The target is a DUF3224 domain-containing protein from Streptomyces, and the sequence used here may represent just one domain of it.

Target sequence: MANLHLKTLKCIETEDWVGNDDPKLAVNGQNILLPSMGGGQKYAIDEYHAFDGEVTITLHEADGLPGDRSDLLGSHTLTEEGSGILNFTKDGANYQLSYTLTRS

The starting design is a 74-residue minibinder: QELTAYLDGNPVAFISARRQDGKTQYALRKAPDGAPFTDAQVRTFLEALRRRRDKEFDFELADGRTLRATVRPQ

The predicted pose of the binder on its target:
Amino acid sequence: MANLHLKTLKCIETEDWVGNDDPKLAVNGQNILLPSMGGGQKYAIDEYHAFDGEVTITLHEADGLPGDRSDLLGSHTLTEEGSGILNFTKDGANYQLSYTLTRS
Amino acid sequence: QELTAYLDGNPVAFISARRQDGKTQYALRKAPDGAPFTDAQVRTFLEALRRRRDKEFDFELADGRTLRATVRPQ
């Protein structure tokens, strides 16, 4: 059994150079509700996600239109214990997610 | 489905459960200003929860405090 502690999501640069993004973070397909975020903002997630094997973390940016596709900003698959920062940098965005992964 | 863990009658953690690929996944979010938990305490609690599956139970922390988990919907 493994545990992913999601600590803080930091928006360094939004996909749009003016205004806020609507980030959508998912952990093994489970969406985490986030506020809209702009450059320089941090959001404390502080959630613990139990899993077996590996965990996949994805970040998308929604453009706010109904029925529209979200833009993928990055995807990471983790298996090893440790602490670190995941970077999500596609399409001019820059988000950093701090985490700790522990295994029993 | 959501669970709430209580310490001395106060909510200290919220746990969501979601079924994916035939398995139940658990996520825990600490309550604002709730009692502090270490990562090891959270892990051990989630392990116990996975074994019990959706029952009300008491869980003793290593520091002697007792959490009461309830599986009622919000």
């Amino acid at each position: 059994m493994a545990n992913l502690h999601l600590k803080t999501l930091k928006c360094i640069e939004t996909e749009d150079w003016v205004g806020n993004d609507d980030p959508k973070l998912a952990v093994n397909g489970q969406n985490i509700l986030l506020p809209s975020m702009g450059g320089g903002q941090k959001y404390a997630i502080d959630e613990y996600h139990a899993f077996d094997g590996e965990v996949t973390i994805t970040l998308h940016e929604a453009d706010g239109l109904p029925g529209d596709r979200s833009d993928l900003l990055g995807s990471h698959t983790l298996t090893e214990e440790g602490s670190g920062i995941l970077n999500f940098t596609k399409d001019g965005a820059n988000y950093q997610l701090s985490y700790t992964l522990t295994r029993s | 489905q959501e669970l709430t863990a209580y310490l001395d009658g106060n909510p200290v953690a919220f746990i969501s459960a979601r079924r994916q690929d035939g398995k139940t996944q658990y996520a825990l979010r600490k309550a604002p200003d709730g009692a502090p938990f270490t990562d090891a305490q959270v892990r051990t609690f989630l392990e116990a929860l996975r074994r019990r599956r959706d029952k009300e139970f008491d869980f003793e922390l290593a520091d002697g405090r007792t959490l009461r988990a309830t599986v009622r919907p919000q």

The site on the target consists mostly of β-strand residues: the stretch from D46 to F51, together with M1, N3, H5, T102 and S104. Loop residues N28, Q30 and D52 complete it. All structures and outcomes below are computed predictions, and none has been tested by experiment.

## Design 1: Q25→M + L28→A + L46→F

Binder Q25 and L28 lie on the third strand, and L46 on the first helix. The starting design has no reliable placement on the target, so their contacts are unknown. Together, the changes are predicted to be harmful. The placement remains uncertain, leaving no contacts to explain the result, and the starting sequence stays as the working design.

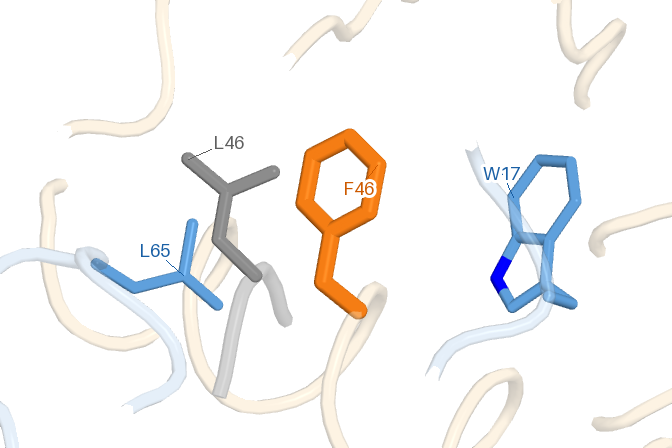
L46→F near target W17 and L65, with the old binder laid onto the new pose, the old side chain in gray, the new one in orange and target residues in blue. The close-ups each come from a single predicted structure, whose polar contacts are dashed; the text goes by what most predictions agree on, which may be fewer bonds.

## Design 2: L28→Y

Binder L28, still without a known partner, becomes a larger, aromatic tyrosine. This is predicted to weaken binding. The binder again fails to dock convincingly, so the cause is unclear, and leucine stays.

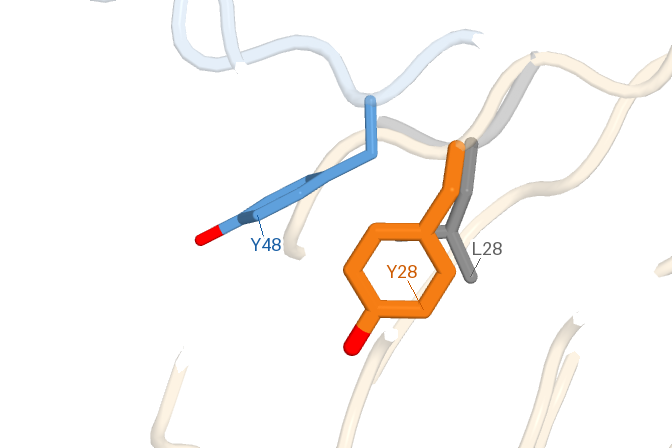
L28→Y beside target Y48.

## Design 3: R50→A

On the binder's helix, the long, positively charged R50, whose contacts are also unknown, is cut back to alanine. The design is predicted to bind far more tightly and becomes the working design. It now has a well-defined position, with binder A50 resting against target M1. Arginine's bulk or charge probably keeps the helix from settling here, while a methyl group allows a close approach.

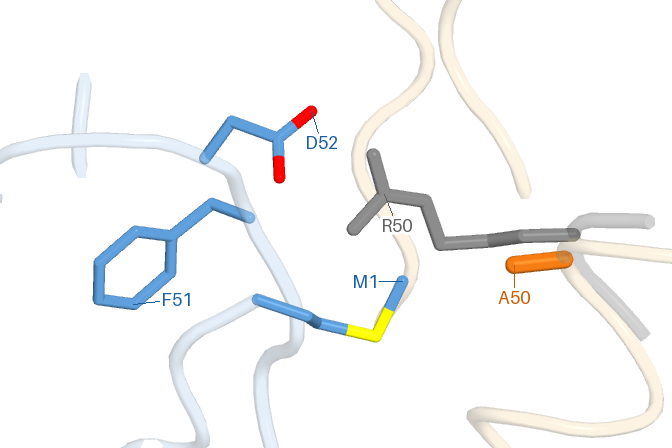
R50→A with target M1, F51 and D52.

## Design 4: Q20→V + A27→V + R53→E

Binder Q20, on the second strand, grazes target N28, and A27, on the third, lies against target H49. Binder R53 sits in a loop with no lasting target contact. The combination is predicted to be helpful, and all three changes are kept.

Binder V27 reaches target E47 as well as H49, while V20 and E53 make no stable contact. Valine suits a β-strand and offers more packing surface than alanine, a plausible contribution that cannot be separated from the other two changes.

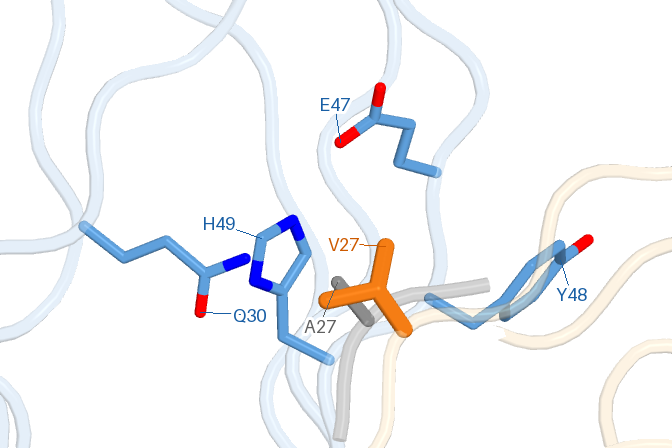
A27→V among target Q30, E47, Y48 and H49.

## Design 5: R18→Q + Y26→I + V42→W

Binder R18, on the second strand, leans on target Q30. Binder Y26 forms a backbone hydrogen bond with target A50, and V42 meets target Y48 from the helix. Replacing the three is predicted to weaken binding, so they stay.

I26 preserves the backbone bond and W42 still meets Y48, but Q18 only brushes Q30. Nearby, binder K30 gains a salt bridge to target D46, and binder R43 packs against Y48 while D39 ceases to. The bulky tryptophan may be rearranging this area, though any of the changes could carry the cost.

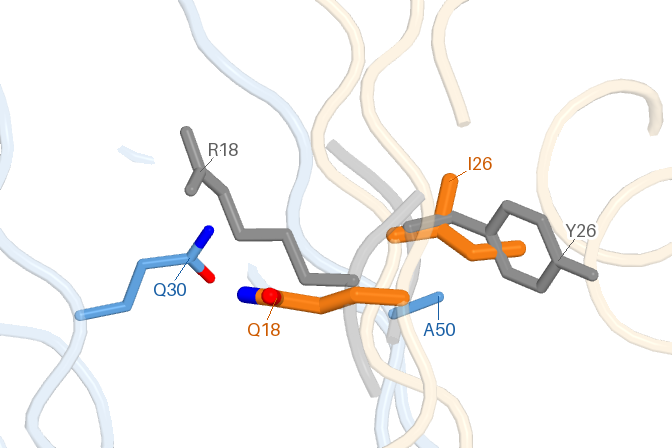
Y26→I + R18→Q with target Q30 and A50.

## Design 6: T4→V

T4, on the binder's first strand, has no regular partner on the target. Swapping its hydroxyl for a methyl group is predicted to be harmless, with no clear benefit. Valine does not engage the target either, which may explain the indifference, and the change is not adopted.

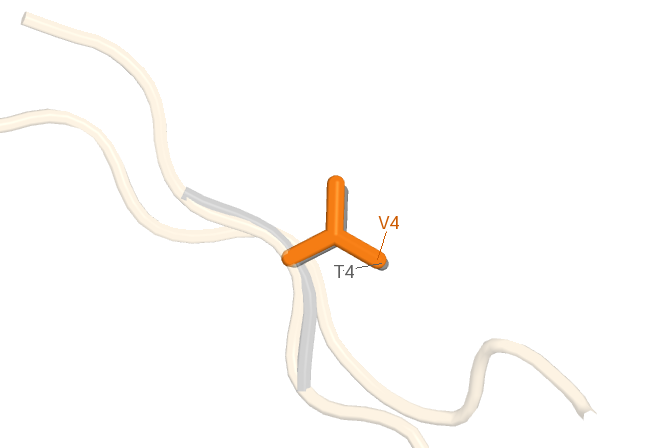
T4→V, with no target residue close enough to draw.

## Design 7: L46→Y

Binder L46 sits against the small, nonpolar target A50. Tyrosine here is predicted to be very harmful, and leucine is retained.

Y46 still touches A50 and adds a hydrogen bond to the backbone of target Y48. Binder F37 also bonds to Y48, and K30 pairs with target D46. However, binder K30 and D39 stop packing against Y48, and D39 loses its hydrogen bond to it. The larger ring seems to disturb an arrangement worth more than the added bonds.

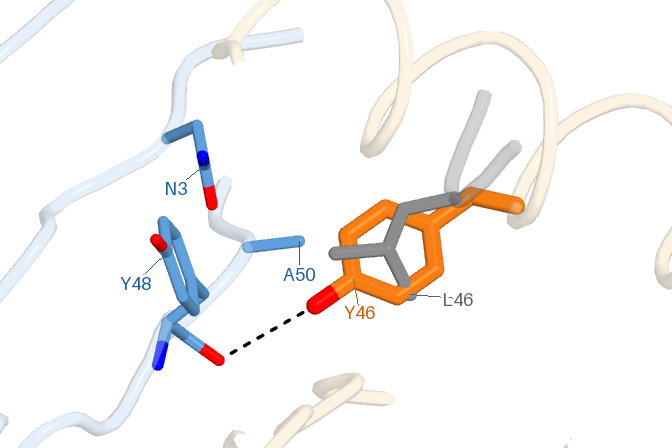
L46→Y near target N3, Y48 and A50.

## Design 8: L28→H + K30→V + R43→Q

Binder L28 and K30 both pack against target Y48 and hydrogen-bond with it, L28 through the backbone. From the helix, R43 touches target N3 and T102. The altered design is predicted to bind much more weakly and is set aside. It has no dependable placement, perhaps because a polar histidine and a short valine cover Y48 poorly, although losing the arginine may also matter.

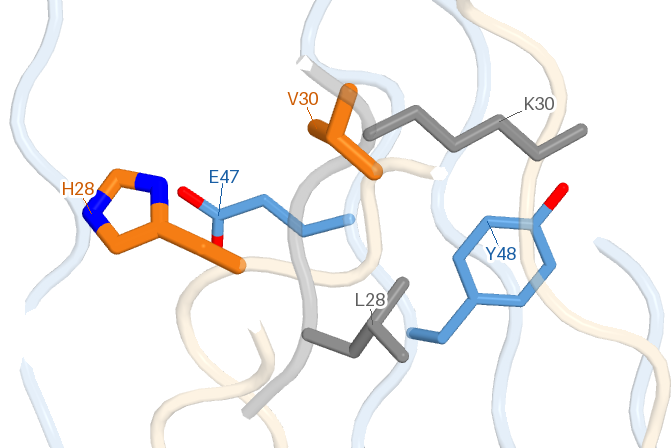
L28→H + K30→V near target E47 and Y48, with the variant laid onto the earlier pose.

## Design 9: Y26→F + D39→F + E47→K

Binder Y26 pairs with the backbone of target A50. On the helix, D39 hydrogen-bonds to target Y48, while binder E47 lies against target M1 and hydrogen-bonds to S104. These changes are predicted to weaken binding sharply, and none is kept.

A defined docking position is lost. Phenylalanine cannot reproduce aspartate's side-chain hydrogen bond, and lysine reverses the charge at position 47, so the helix may lose two polar attachments at once.

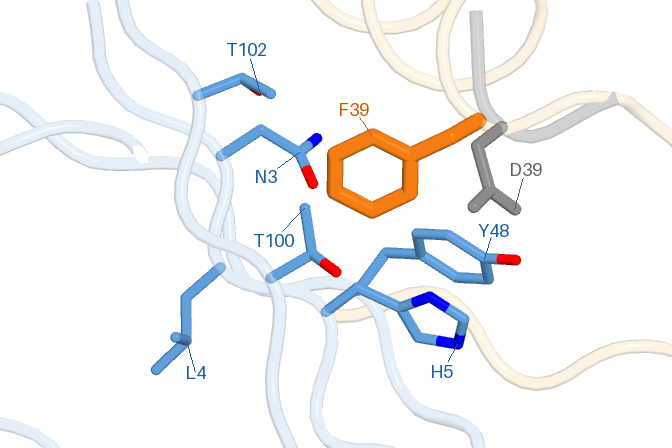
D39→F overlaid on the earlier pose, with target N3, H5, Y48, T100 and T102.

## Design 10: V27→N

Binder V27 spans target E47 and H49. A polar asparagine in its place is predicted to be harmful, so valine stays. N27 keeps the contact with H49 but loses E47. Reduced packing and asparagine's lower preference for β-strands are both likely reasons.

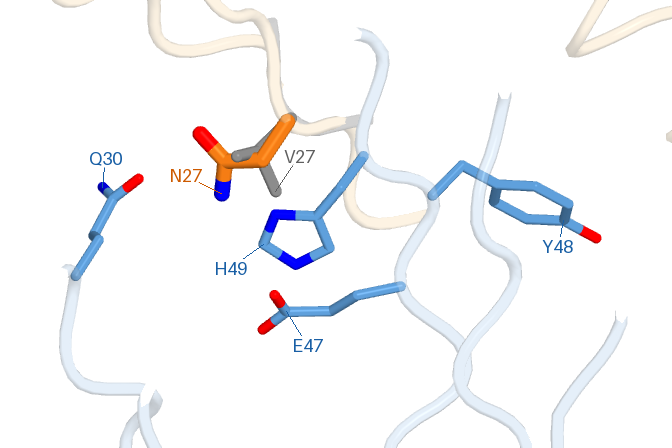
V27→N among target Q30, E47, Y48 and H49.

## Design 11: V27→I + L46→E + E47→K

Binder V27 touches target E47 and H49, binder L46 covers target A50, and the binder's own E47 meets target M1 and S104. With all three replaced, the design is predicted to bind far more weakly and is discarded.

No trustworthy complex emerges. Burying a charged glutamate against alanine is probably costly. E47→K also appears in design 9, which makes it suspect, but neither design isolates it.

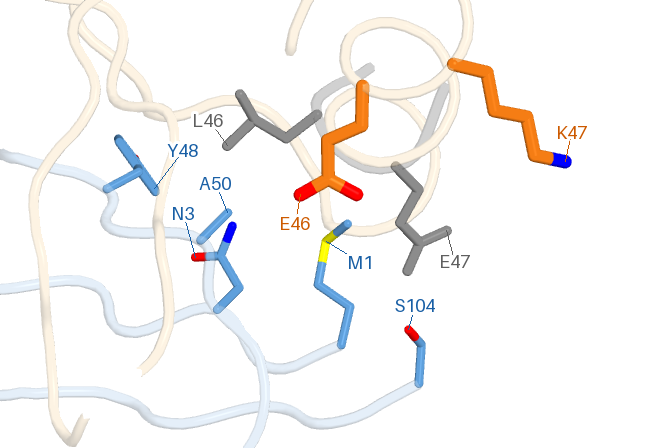
L46→E + E47→K overlaid on the earlier pose, with target M1, N3, Y48, A50 and S104.

## Design 12: T4→V + I15→V + F37→L

Binder T4 and I15 lie on the first and second strands, and F37 is in a loop. None holds a steady contact with the target. The set is predicted to strengthen binding and joins the working design.

The new residues also stay out of the interface, so contacts do not explain the gain. Since T4→V alone is neutral in design 6, the other changes or the combination may improve the binder's own packing.

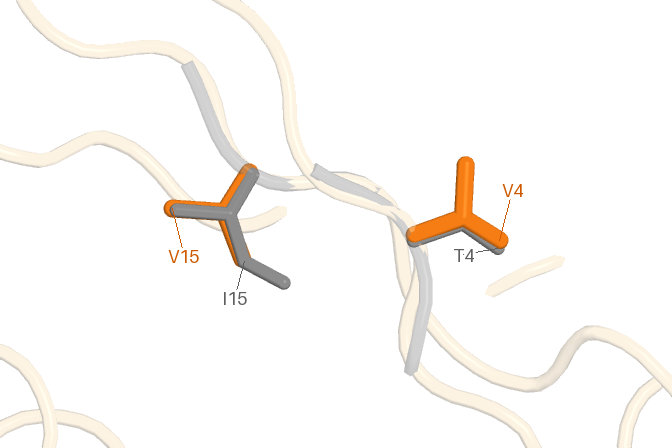
T4→V + I15→V, with no target residue within drawing range.

## Design 13: A62→D

Binder A62 is a loop residue without a target partner. Aspartate here is predicted to be helpful and is carried forward. D62 makes no lasting contact either, and binder R43 loses its contact with target T102, so the interface offers no clear explanation. Aspartate may simply suit this loop.

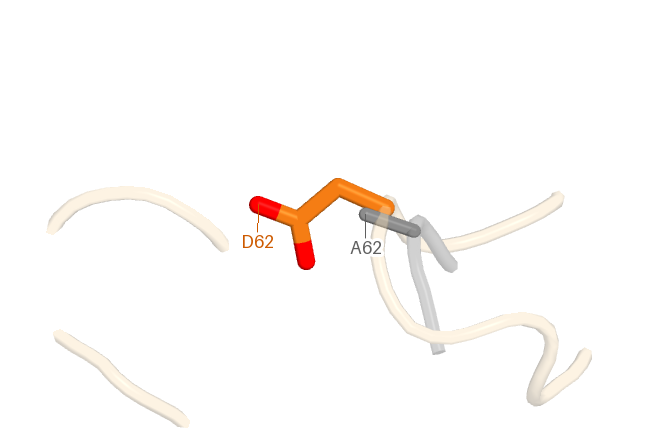
A62→D, with no target residue near enough to show.

## Design 14: Q25→M + L28→V + V42→A

Binder Q25 rests on target F51, while L28 and V42 approach target Y48 from strand and helix respectively. The changes are predicted to be strongly harmful and are dropped. The binder can no longer be placed reliably. Shrinking two nonpolar side chains plausibly leaves a gap around Y48, though methionine's share is unknown.

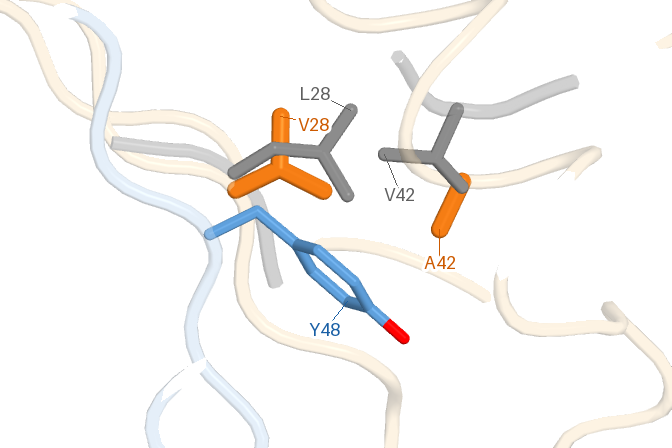
L28→V + V42→A around target Y48.

## Design 15: V20→N + D39→Q + R43→S

Binder V20 has no stable target contact, D39 packs and hydrogen-bonds with target Y48, and R43 touches target N3. This design is predicted to bind about as tightly as the working design, which stays in place.

The longer Q39 reaches target N3, H5, Y48, T100 and T102, hydrogen-bonding with N3 and T100, and S43 also bonds to N3. However, position 39 no longer hydrogen-bonds to Y48, and binder Q25 leaves target F51. The gains and losses may cancel, especially as new polar contacts must replace bonds to water.

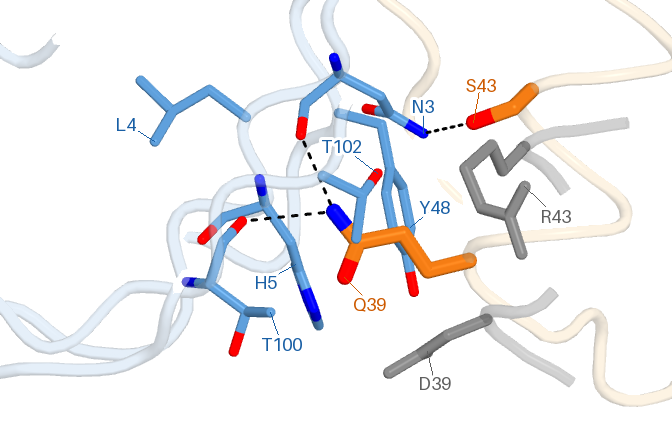
D39→Q + R43→S with target N3, H5, Y48, T100 and T102.

## Design 16: D39→T

Binder D39, a hydrogen-bond partner of target Y48, becomes a neutral, branched threonine. The change is predicted to weaken binding and is not kept. T39 still packs and bonds with Y48, but binder K30 loses its own hydrogen bond to that tyrosine. Aspartate may help position the lysine, although design 15 suggests that a negative charge is not essential here.

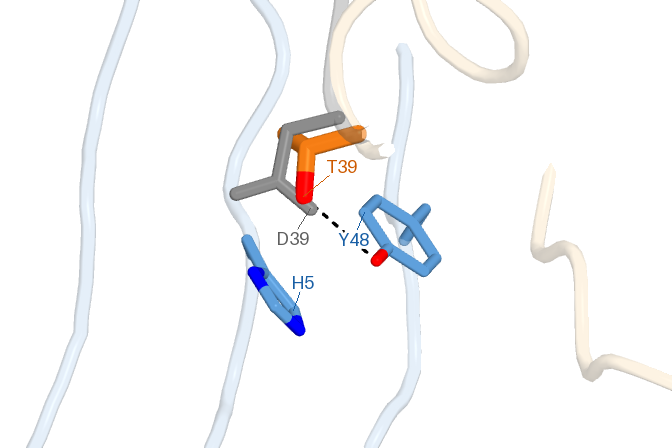
D39→T beside target H5 and Y48.

## Design 17: V20→L + K23→E + V42→Q

Binder V20 lacks a steady partner, K23 on the third strand just reaches target D52, and V42 presses against target Y48. The resulting design is predicted to bind much more weakly, and the working design stands.

The docking becomes uncertain. Glutamate could repel D52, and glutamine puts a polar amide where valine offers Y48 a nonpolar surface. Either could contribute.

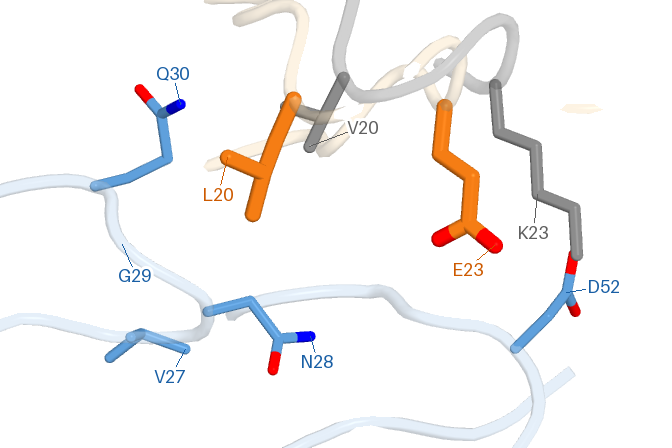
Binder V20→L + K23→E near target V27, N28, G29, Q30 and D52.

## The final design and what the target favors

Design 13 is the best overall, carrying T4→V + I15→V + Q20→V + A27→V + F37→L + R50→A + R53→E + A62→D. It has a confidently modelled interface and is predicted to bind far more tightly than the starting design.

Final sequence: QELVAYLDGNPVAFVSARRVDGKTQYVLRKAPDGAPLTDAQVRTFLEALARREDKEFDFELDDGRTLRATVRPQ

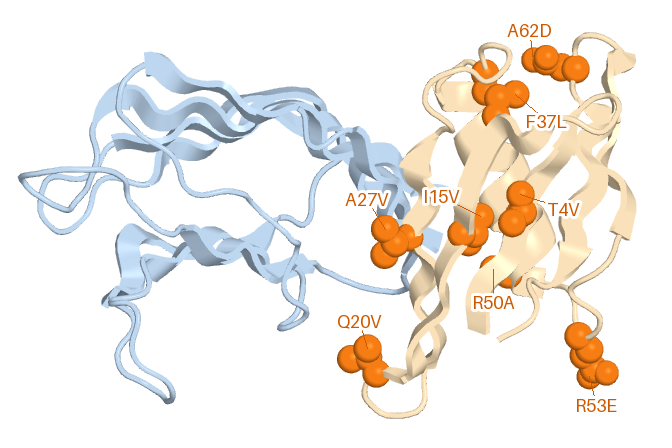
The final complex, with the target in pale blue, the binder in pale orange and side chains that differ from the start as orange spheres.

The predictions favor a binder that pairs its third strand with the target's strand, joining the backbones of binder 26 and 28 to target A50 and Y48. Along this strand, valine at 27 covers target E47 and H49 better than asparagine does, while binder Q25 meets target F51 and R29 meets target E47.

Target Y48 is the hub, surrounded by binder L28, K30, D39 and V42. The favored arrangement has medium-sized nonpolar side chains at 28 and 42 and hydrogen-bonding ones at 30 and 39, with aspartate preferred to threonine at 39. Further along the helix, it places binder R43 against target N3, leucine at 46 against target A50, and glutamate at 47 by target M1 and S104. A small alanine at binder 50 gives the clearest single gain.

The predictions argue against arginine at binder 50 and tyrosine at 46. Less directly, from combined changes, they discourage shrinking 28 and 42 or making them polar, adding charge at 46, and reversing it at 47. They leave room for gains away from the interface, but do not reward extra hydrogen bonds that come at the expense of the contacts around target Y48.